# Fitting a helical minibinder to a PEGA domain

A surface made of β-strands poses an awkward chemical problem. Its aromatic rings lie among charged and polar groups, so a binder must cover the greasy parts while making up for the hydrogen bonds to water that it displaces. The site here, on a PEGA domain-containing protein from Ignavibacteria, was such a surface.

The target sequence was: MKKLILVVSFFCFLSCREDIVEYESKAGTGDVYVTSNPDGADIYLNGDRLGKTTPDSLIDLQAGIYSVRLKLLGYGEETIYVNLQSGQKRFINVTLGSD

The starting minibinder, 65 residues long, was: SNHHEEELEELIFDTITFFRNSKSARFRREAIENLMELARENPRQRPRILRFVRMLLREEARRAQ

Folding the sequences together gives this model.
Amino acid sequence: MKKLILVVSFFCFLSCREDIVEYESKAGTGDVYVTSNPDGADIYLNGDRLGKTTPDSLIDLQAGIYSVRLKLLGYGEETIYVNLQSGQKRFINVTLGSD
Amino acid sequence: SNHHEEELEELIFDTITFFRNSKSARFRREAIENLMELARENPRQRPRILRFVRMLLREEARRAQ
């Protein structure tokens, strides 16, 4: 009886409180997750080489329109356009065609 | 509403596709979490989005065996 009451109270308390912390991530930003097949493609964001390769994540990007270009030696280049909104997570999967 | 619904469908589709093509368990988990957030933000479509979440969780369980 005592243990059951404690367990119910614990769940209610945790559910209400912990979501607030996650909700306060940086304002005006979003995240982009990028994967490709094959892995190891260089990631370009708005034409700038980031020095990252797939699979990777681009965290805390200012909201806006981005071009994401993936380049891997021996494969065709692919470009995806993303309209990233504040608080949004975008997920990109690209299959690269062999040259 | 047509514009909002089209954008939501694109987000759902892209997230599911990413999940199915990711070799990283961490990235697959991030995809699931995003679908749950989309469900929370879109009450009208929530039952359908949660069906997708359950489907992907079943796929994830099969990977463990």

Its first two helices faced the target around Tyr33, Arg90 and Phe91. Each trial changed the working design, meaning the best so far, and substitutions were carried forward only if the variant ranked better. All structures were predicted by computer, and all outcomes were calculated from their interfaces rather than measured.

## Helix 1 and the adjoining loop

The first trial, T17S in helix 1, gave a predicted gain. The binder's Thr17 had rested against the target's Asn93, whereas serine made a hydrogen bond to it. Losing the methyl group may have let the hydroxyl turn toward the amide in this setting. Ser17 was kept.

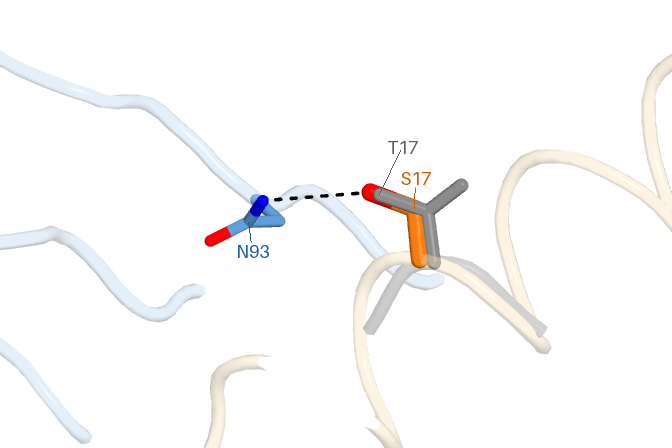
T17S is shown beside the target's Asn93, with the old side chain gray, the new one orange and target residues blue. Only one of the repeated predictions is pictured each time, with dashes for its possible hydrogen bonds; only those that persist from model to model count as bonds in the text.

With D14E in helix 1 and L57Y in helix 3, computed binding went up, and both were carried forward. The longer Glu14 kept the salt bridge to the target's Arg90, lay against Arg90 and Phe91, and hydrogen-bonded to the Phe91 backbone. The binder's Lys23 also paired with the target's Asp39. Position 57 made no lasting contact before or after, so glutamate's reach seemed the likelier cause, though neither substitution was tested alone.

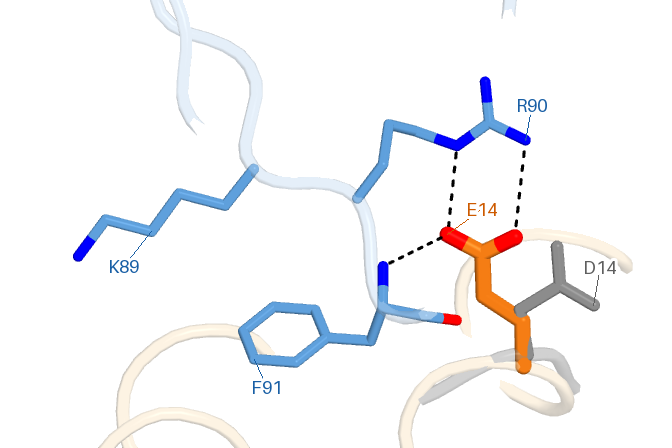
D14E is shown with the target's Lys89, Arg90 and Phe91.

S22T, in the loop after helix 1, ranked better and joined the working design. Serine had no stable partner, but threonine touched the target's Thr35 and hydrogen-bonded to it. Its branched side chain probably added surface while steadying the hydroxyl, outweighing the loss of the binder's Lys23 salt bridge.

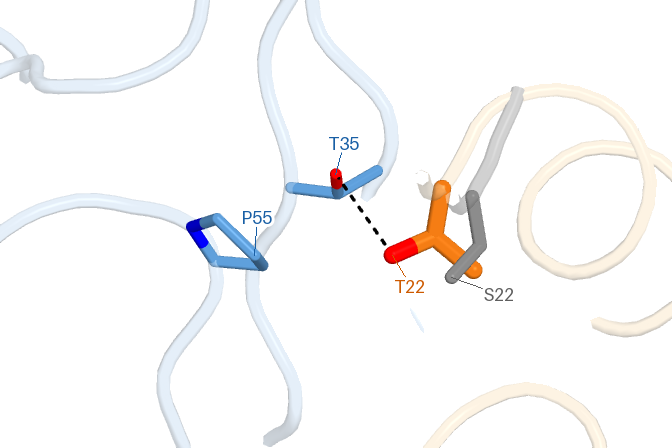
S22T is shown with the target's Thr35 and Pro55.

## Around the target's Tyr33 and Phe91

E30D in helix 2 left computed binding about level. The shorter acid still hydrogen-bonded to the target's Tyr33 but gave up Phe91 and a salt bridge to Lys89. The binder's Asn34 now met Lys89, perhaps compensating. Glu30 stayed.

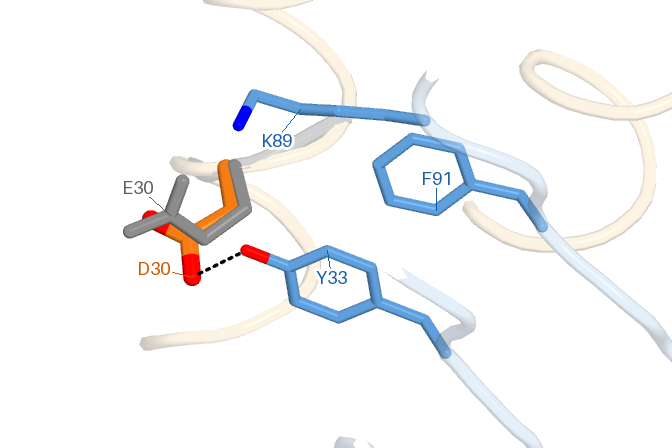
E30D is shown with the target's Tyr33, Lys89 and Phe91.

F18M in helix 1 brought a large predicted loss. The binder's Phe18 had spanned the target's Tyr33, Val34, Thr35, Phe91 and Ile92, and methionine missed Val34 and Ile92. The binder's Thr22 and Ala31 also lost their contacts, suggesting that the broad, rigid ring helped seat its neighbours.

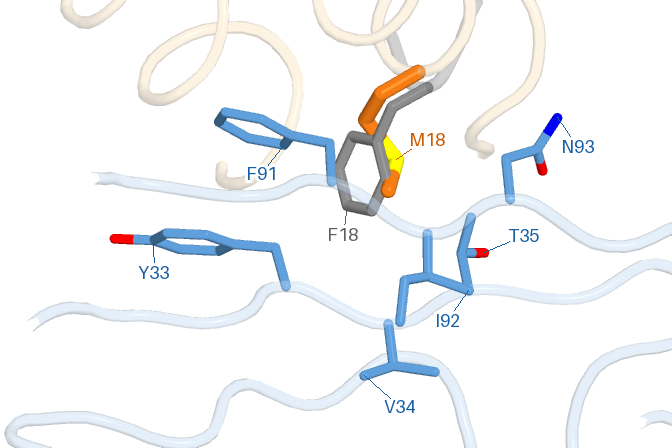
F18M is shown among the target's Tyr33, Val34, Thr35, Phe91 and Ile92.

F27Y in helix 2 ranked about the same and was set aside. The ring still covered the target's Tyr33, Pro55, Asp56 and Ser57, and the new hydroxyl hydrogen-bonded to Asp56 and Ser57. However, the binder's Glu30 lost its hydrogen bond to Tyr33. That loss, or the cost of stripping water from the hydroxyl, may have cancelled the benefit.

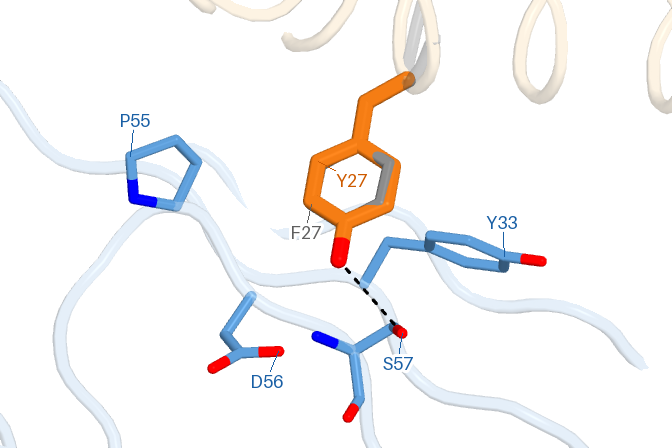
F27Y is shown with the target's Tyr33, Pro55, Asp56 and Ser57.

Pairing E7L with F18M in helix 1 made a far poorer predicted binder. Leucine could not reproduce Glu7's hydrogen bond to the target's Gln85, but the complex was too uncertain to show new contacts. F18M had caused a large loss alone and could have accounted for this one.

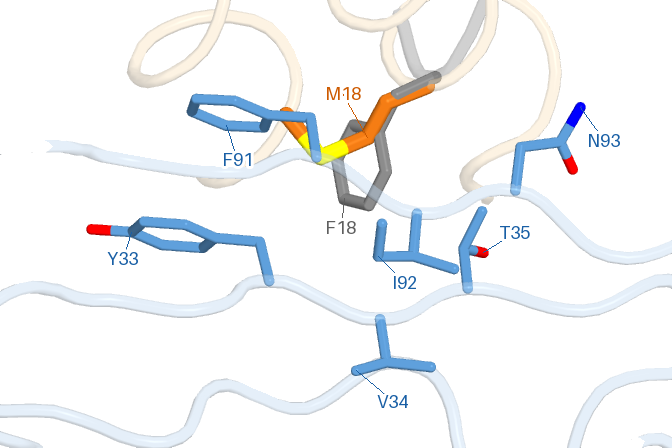
F18M, overlaid on the earlier design's pose, is shown with the target's Tyr33, Phe91 and Ile92.

N34H in helix 2 made little predicted difference. Histidine kept asparagine's contact with the target's Phe91 and reached Lys89, while the binder's Glu30 lost its Phe91 contact and its hydrogen bond to Tyr33. It looked like an even trade, and Asn34 remained.

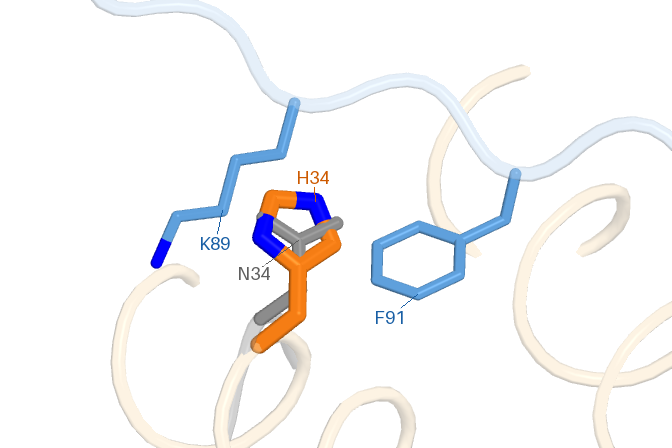
N34H is shown with the target's Lys89 and Phe91.

## The polar rim and the aromatic centre

When S17H was combined with F27Y, computed binding went down sharply. His17 only grazed the target's Asn93, where serine had made a hydrogen bond, and Tyr27 bonded to the target's Ser57 backbone. The binder's Asn21 gained a backbone hydrogen bond to Asn93, but its Glu14, Phe18 and Thr22 all lost interactions. Since F27Y alone had been neutral, the bulky histidine, or the combination, probably disturbed the fit.

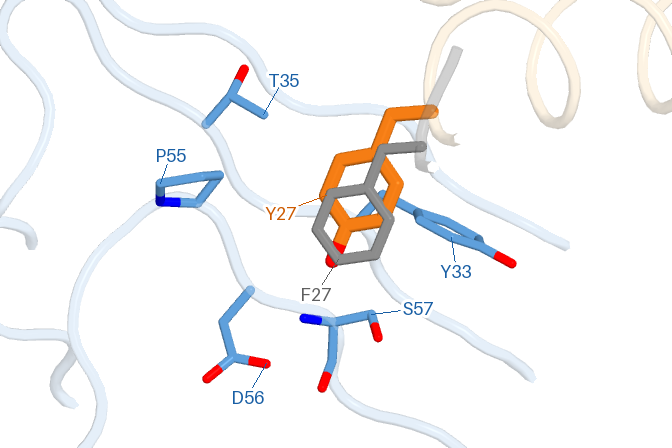
F27Y is shown with the target's Tyr33, Thr35, Pro55, Asp56 and Ser57.

E7K reversed a charge early in helix 1 and ranked about the same. The hydrogen bond to the target's Gln85 disappeared and lysine found no steady replacement, suggesting that this outlying bond contributed little. Glu7 stayed.

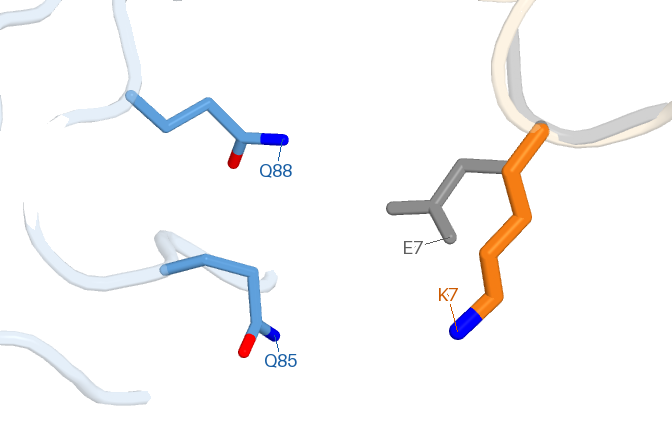
E7K is shown with the target's Gln85 and Gln88.

T15Q in helix 1, together with F27I, ranked far worse. The binder's Thr15 had leaned on the target's Phe91, and Phe27 on the patch around Pro55, but the variant could not be placed reliably. A longer polar chain or a β-branched replacement for the ring might have fitted badly; this trial could not separate them.

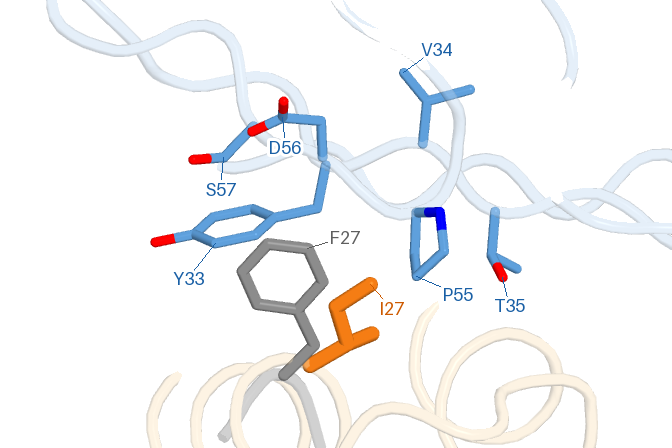
F27I, overlaid on the earlier design's pose, is shown with the target's Tyr33, Pro55, Asp56 and Ser57.

After R40E in helix 2, computed binding was essentially unchanged, so Arg40 remained. Neither residue held a contact with the target. The binder's Glu37 gained a salt bridge to the target's Lys89, but such pairs often add little when exposed to water.

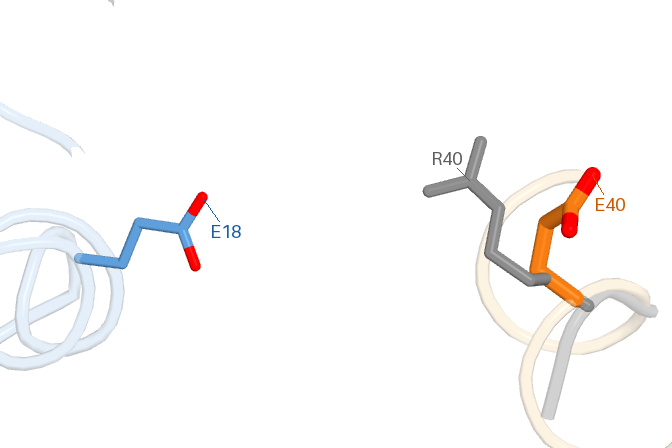
R40E is shown with the target's Glu18.

F18R produced a large predicted loss. No dependable binding arrangement emerged, so arginine's contacts were unknown. Plausibly, its charge was costly to bury where phenylalanine had lain against the target's Val34, Ile92 and aromatic rings.

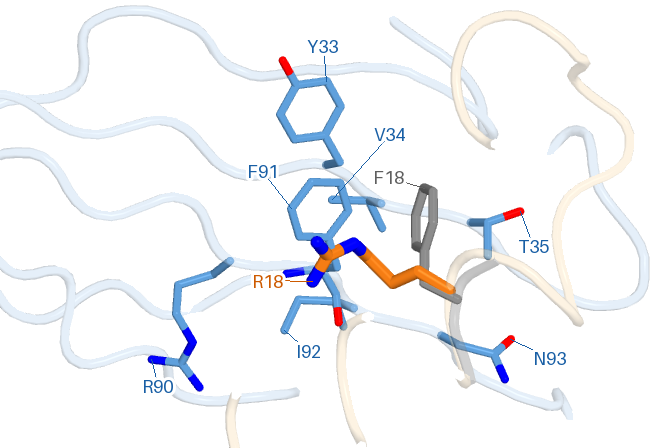
F18R, overlaid on the earlier design's pose, is shown with the target's Tyr33, Val34, Arg90, Phe91 and Ile92.

F27L ranked about level with the working design and was not adopted. Leucine retained the target's Tyr33, Pro55 and Asp56 but missed Ser57. The binder's Ser24 picked up Pro55, while its Glu30 let go of Phe91. Apparently, a suitably shaped hydrophobic side chain could stand in for this ring.

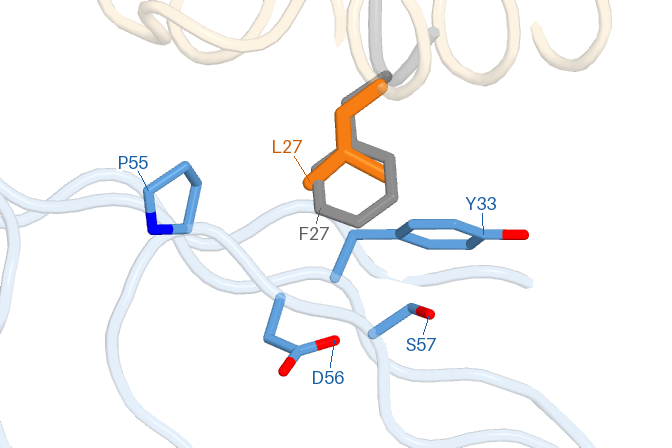
F27L is shown with the target's Tyr33, Pro55, Asp56 and Ser57.

F27H with E30Q gave a far poorer predicted binder, with no trustworthy placement on the target. Both original residues had touched the target's Tyr33. Making position 27 more polar while removing the charge that paired with the target's Lys89 may have loosened helix 2, though neither substitution was isolated.

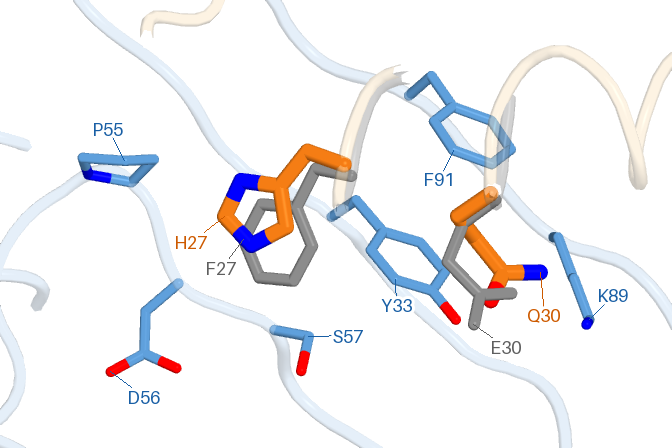
F27H and E30Q, overlaid on the earlier design's pose, are shown with the target's Tyr33, Pro55, Lys89 and Phe91.

## Along the target strand from Arg90 to Asn93

S17T restored the starting residue with no clear change in computed binding. The hydrogen bond to the target's Asn93 reverted to a simple contact. Serine stayed, but its earlier advantage seemed to depend on the surrounding design, in a way the contacts did not explain.

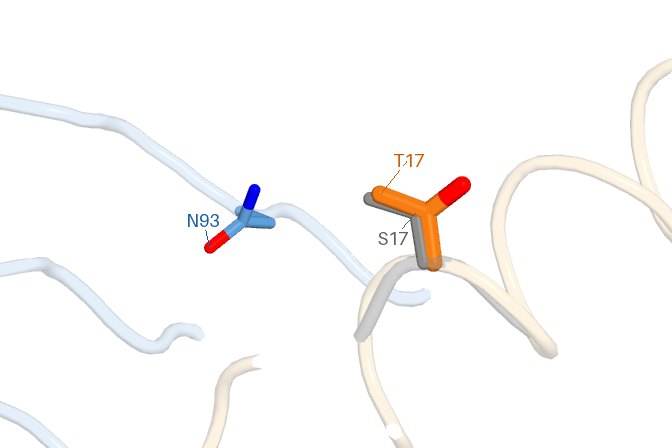
S17T is shown beside the target's Asn93.

With F18Y, computed binding went down. Tyrosine touched the same target residues as phenylalanine, so the contacts alone gave no reason. Its hydroxyl may have been crowded, or partly buried without a partner.

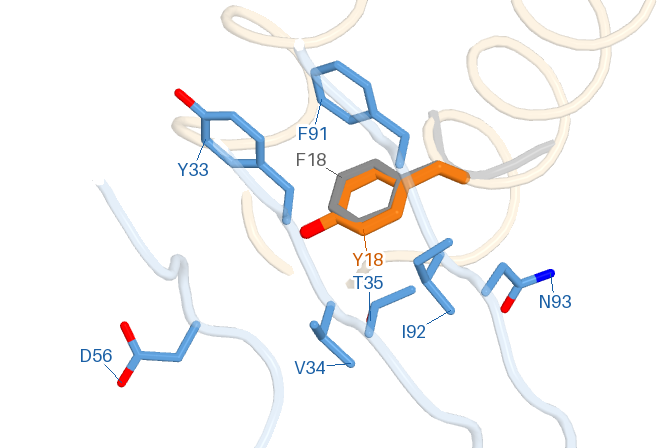
F18Y is shown among the target's Tyr33, Val34, Thr35, Phe91 and Ile92.

E14R ranked far worse, and the variant's position on the target was uncertain. Glutamate had paired with the target's Arg90 and accepted a hydrogen bond from the Phe91 backbone. Arginine could fill neither role and would probably have repelled Arg90.

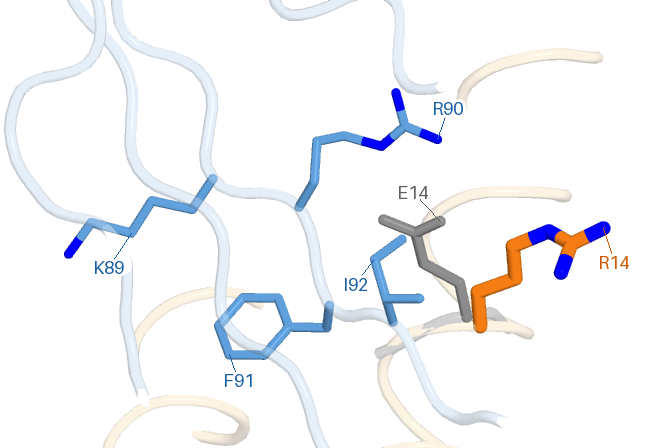
E14R, overlaid on the earlier design's pose, is shown with the target's Lys89, Arg90, Phe91 and Ile92.

## The whole interface

The best design carried T17S, D14E, L57Y and S22T. It ranked far better than the start, and its interface was predicted with confidence.

Its sequence was: SNHHEEELEELIFETISFFRNTKSARFRREAIENLMELARENPRQRPRILRFVRMLYREEARRAQ

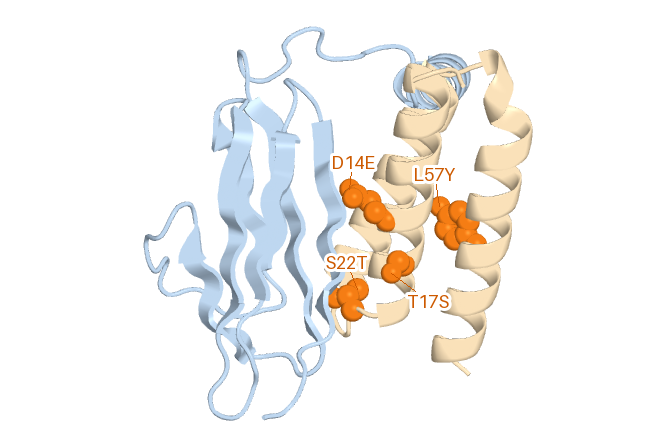
The final complex is shown with the target pale blue, the binder pale orange and side chains that differ from the start as orange spheres.

What did this target want? The predictions favored phenylalanine at binder position 18, spanning the strands that carry the target's Tyr33 and Phe91, and glutamate at position 14, reaching Arg90 and the Phe91 backbone. Around these, they favored threonine at position 22, against the target's Thr35, and a small hydroxyl-bearing residue at position 17, beside Asn93.

Binder position 27 accepted phenylalanine, tyrosine or leucine, and position 30 accepted either acid. The single substitutions at positions 7, 34 and 40 mattered little, and extra hydrogen bonds or salt bridges did not guarantee a predicted gain.

The predictions argued against methionine, arginine and even tyrosine at position 18, and against a positive charge at position 14. Histidine at 17, isoleucine or histidine at 27, and glutamine at 15 or 30 also deserved caution, although each was tried only alongside another substitution.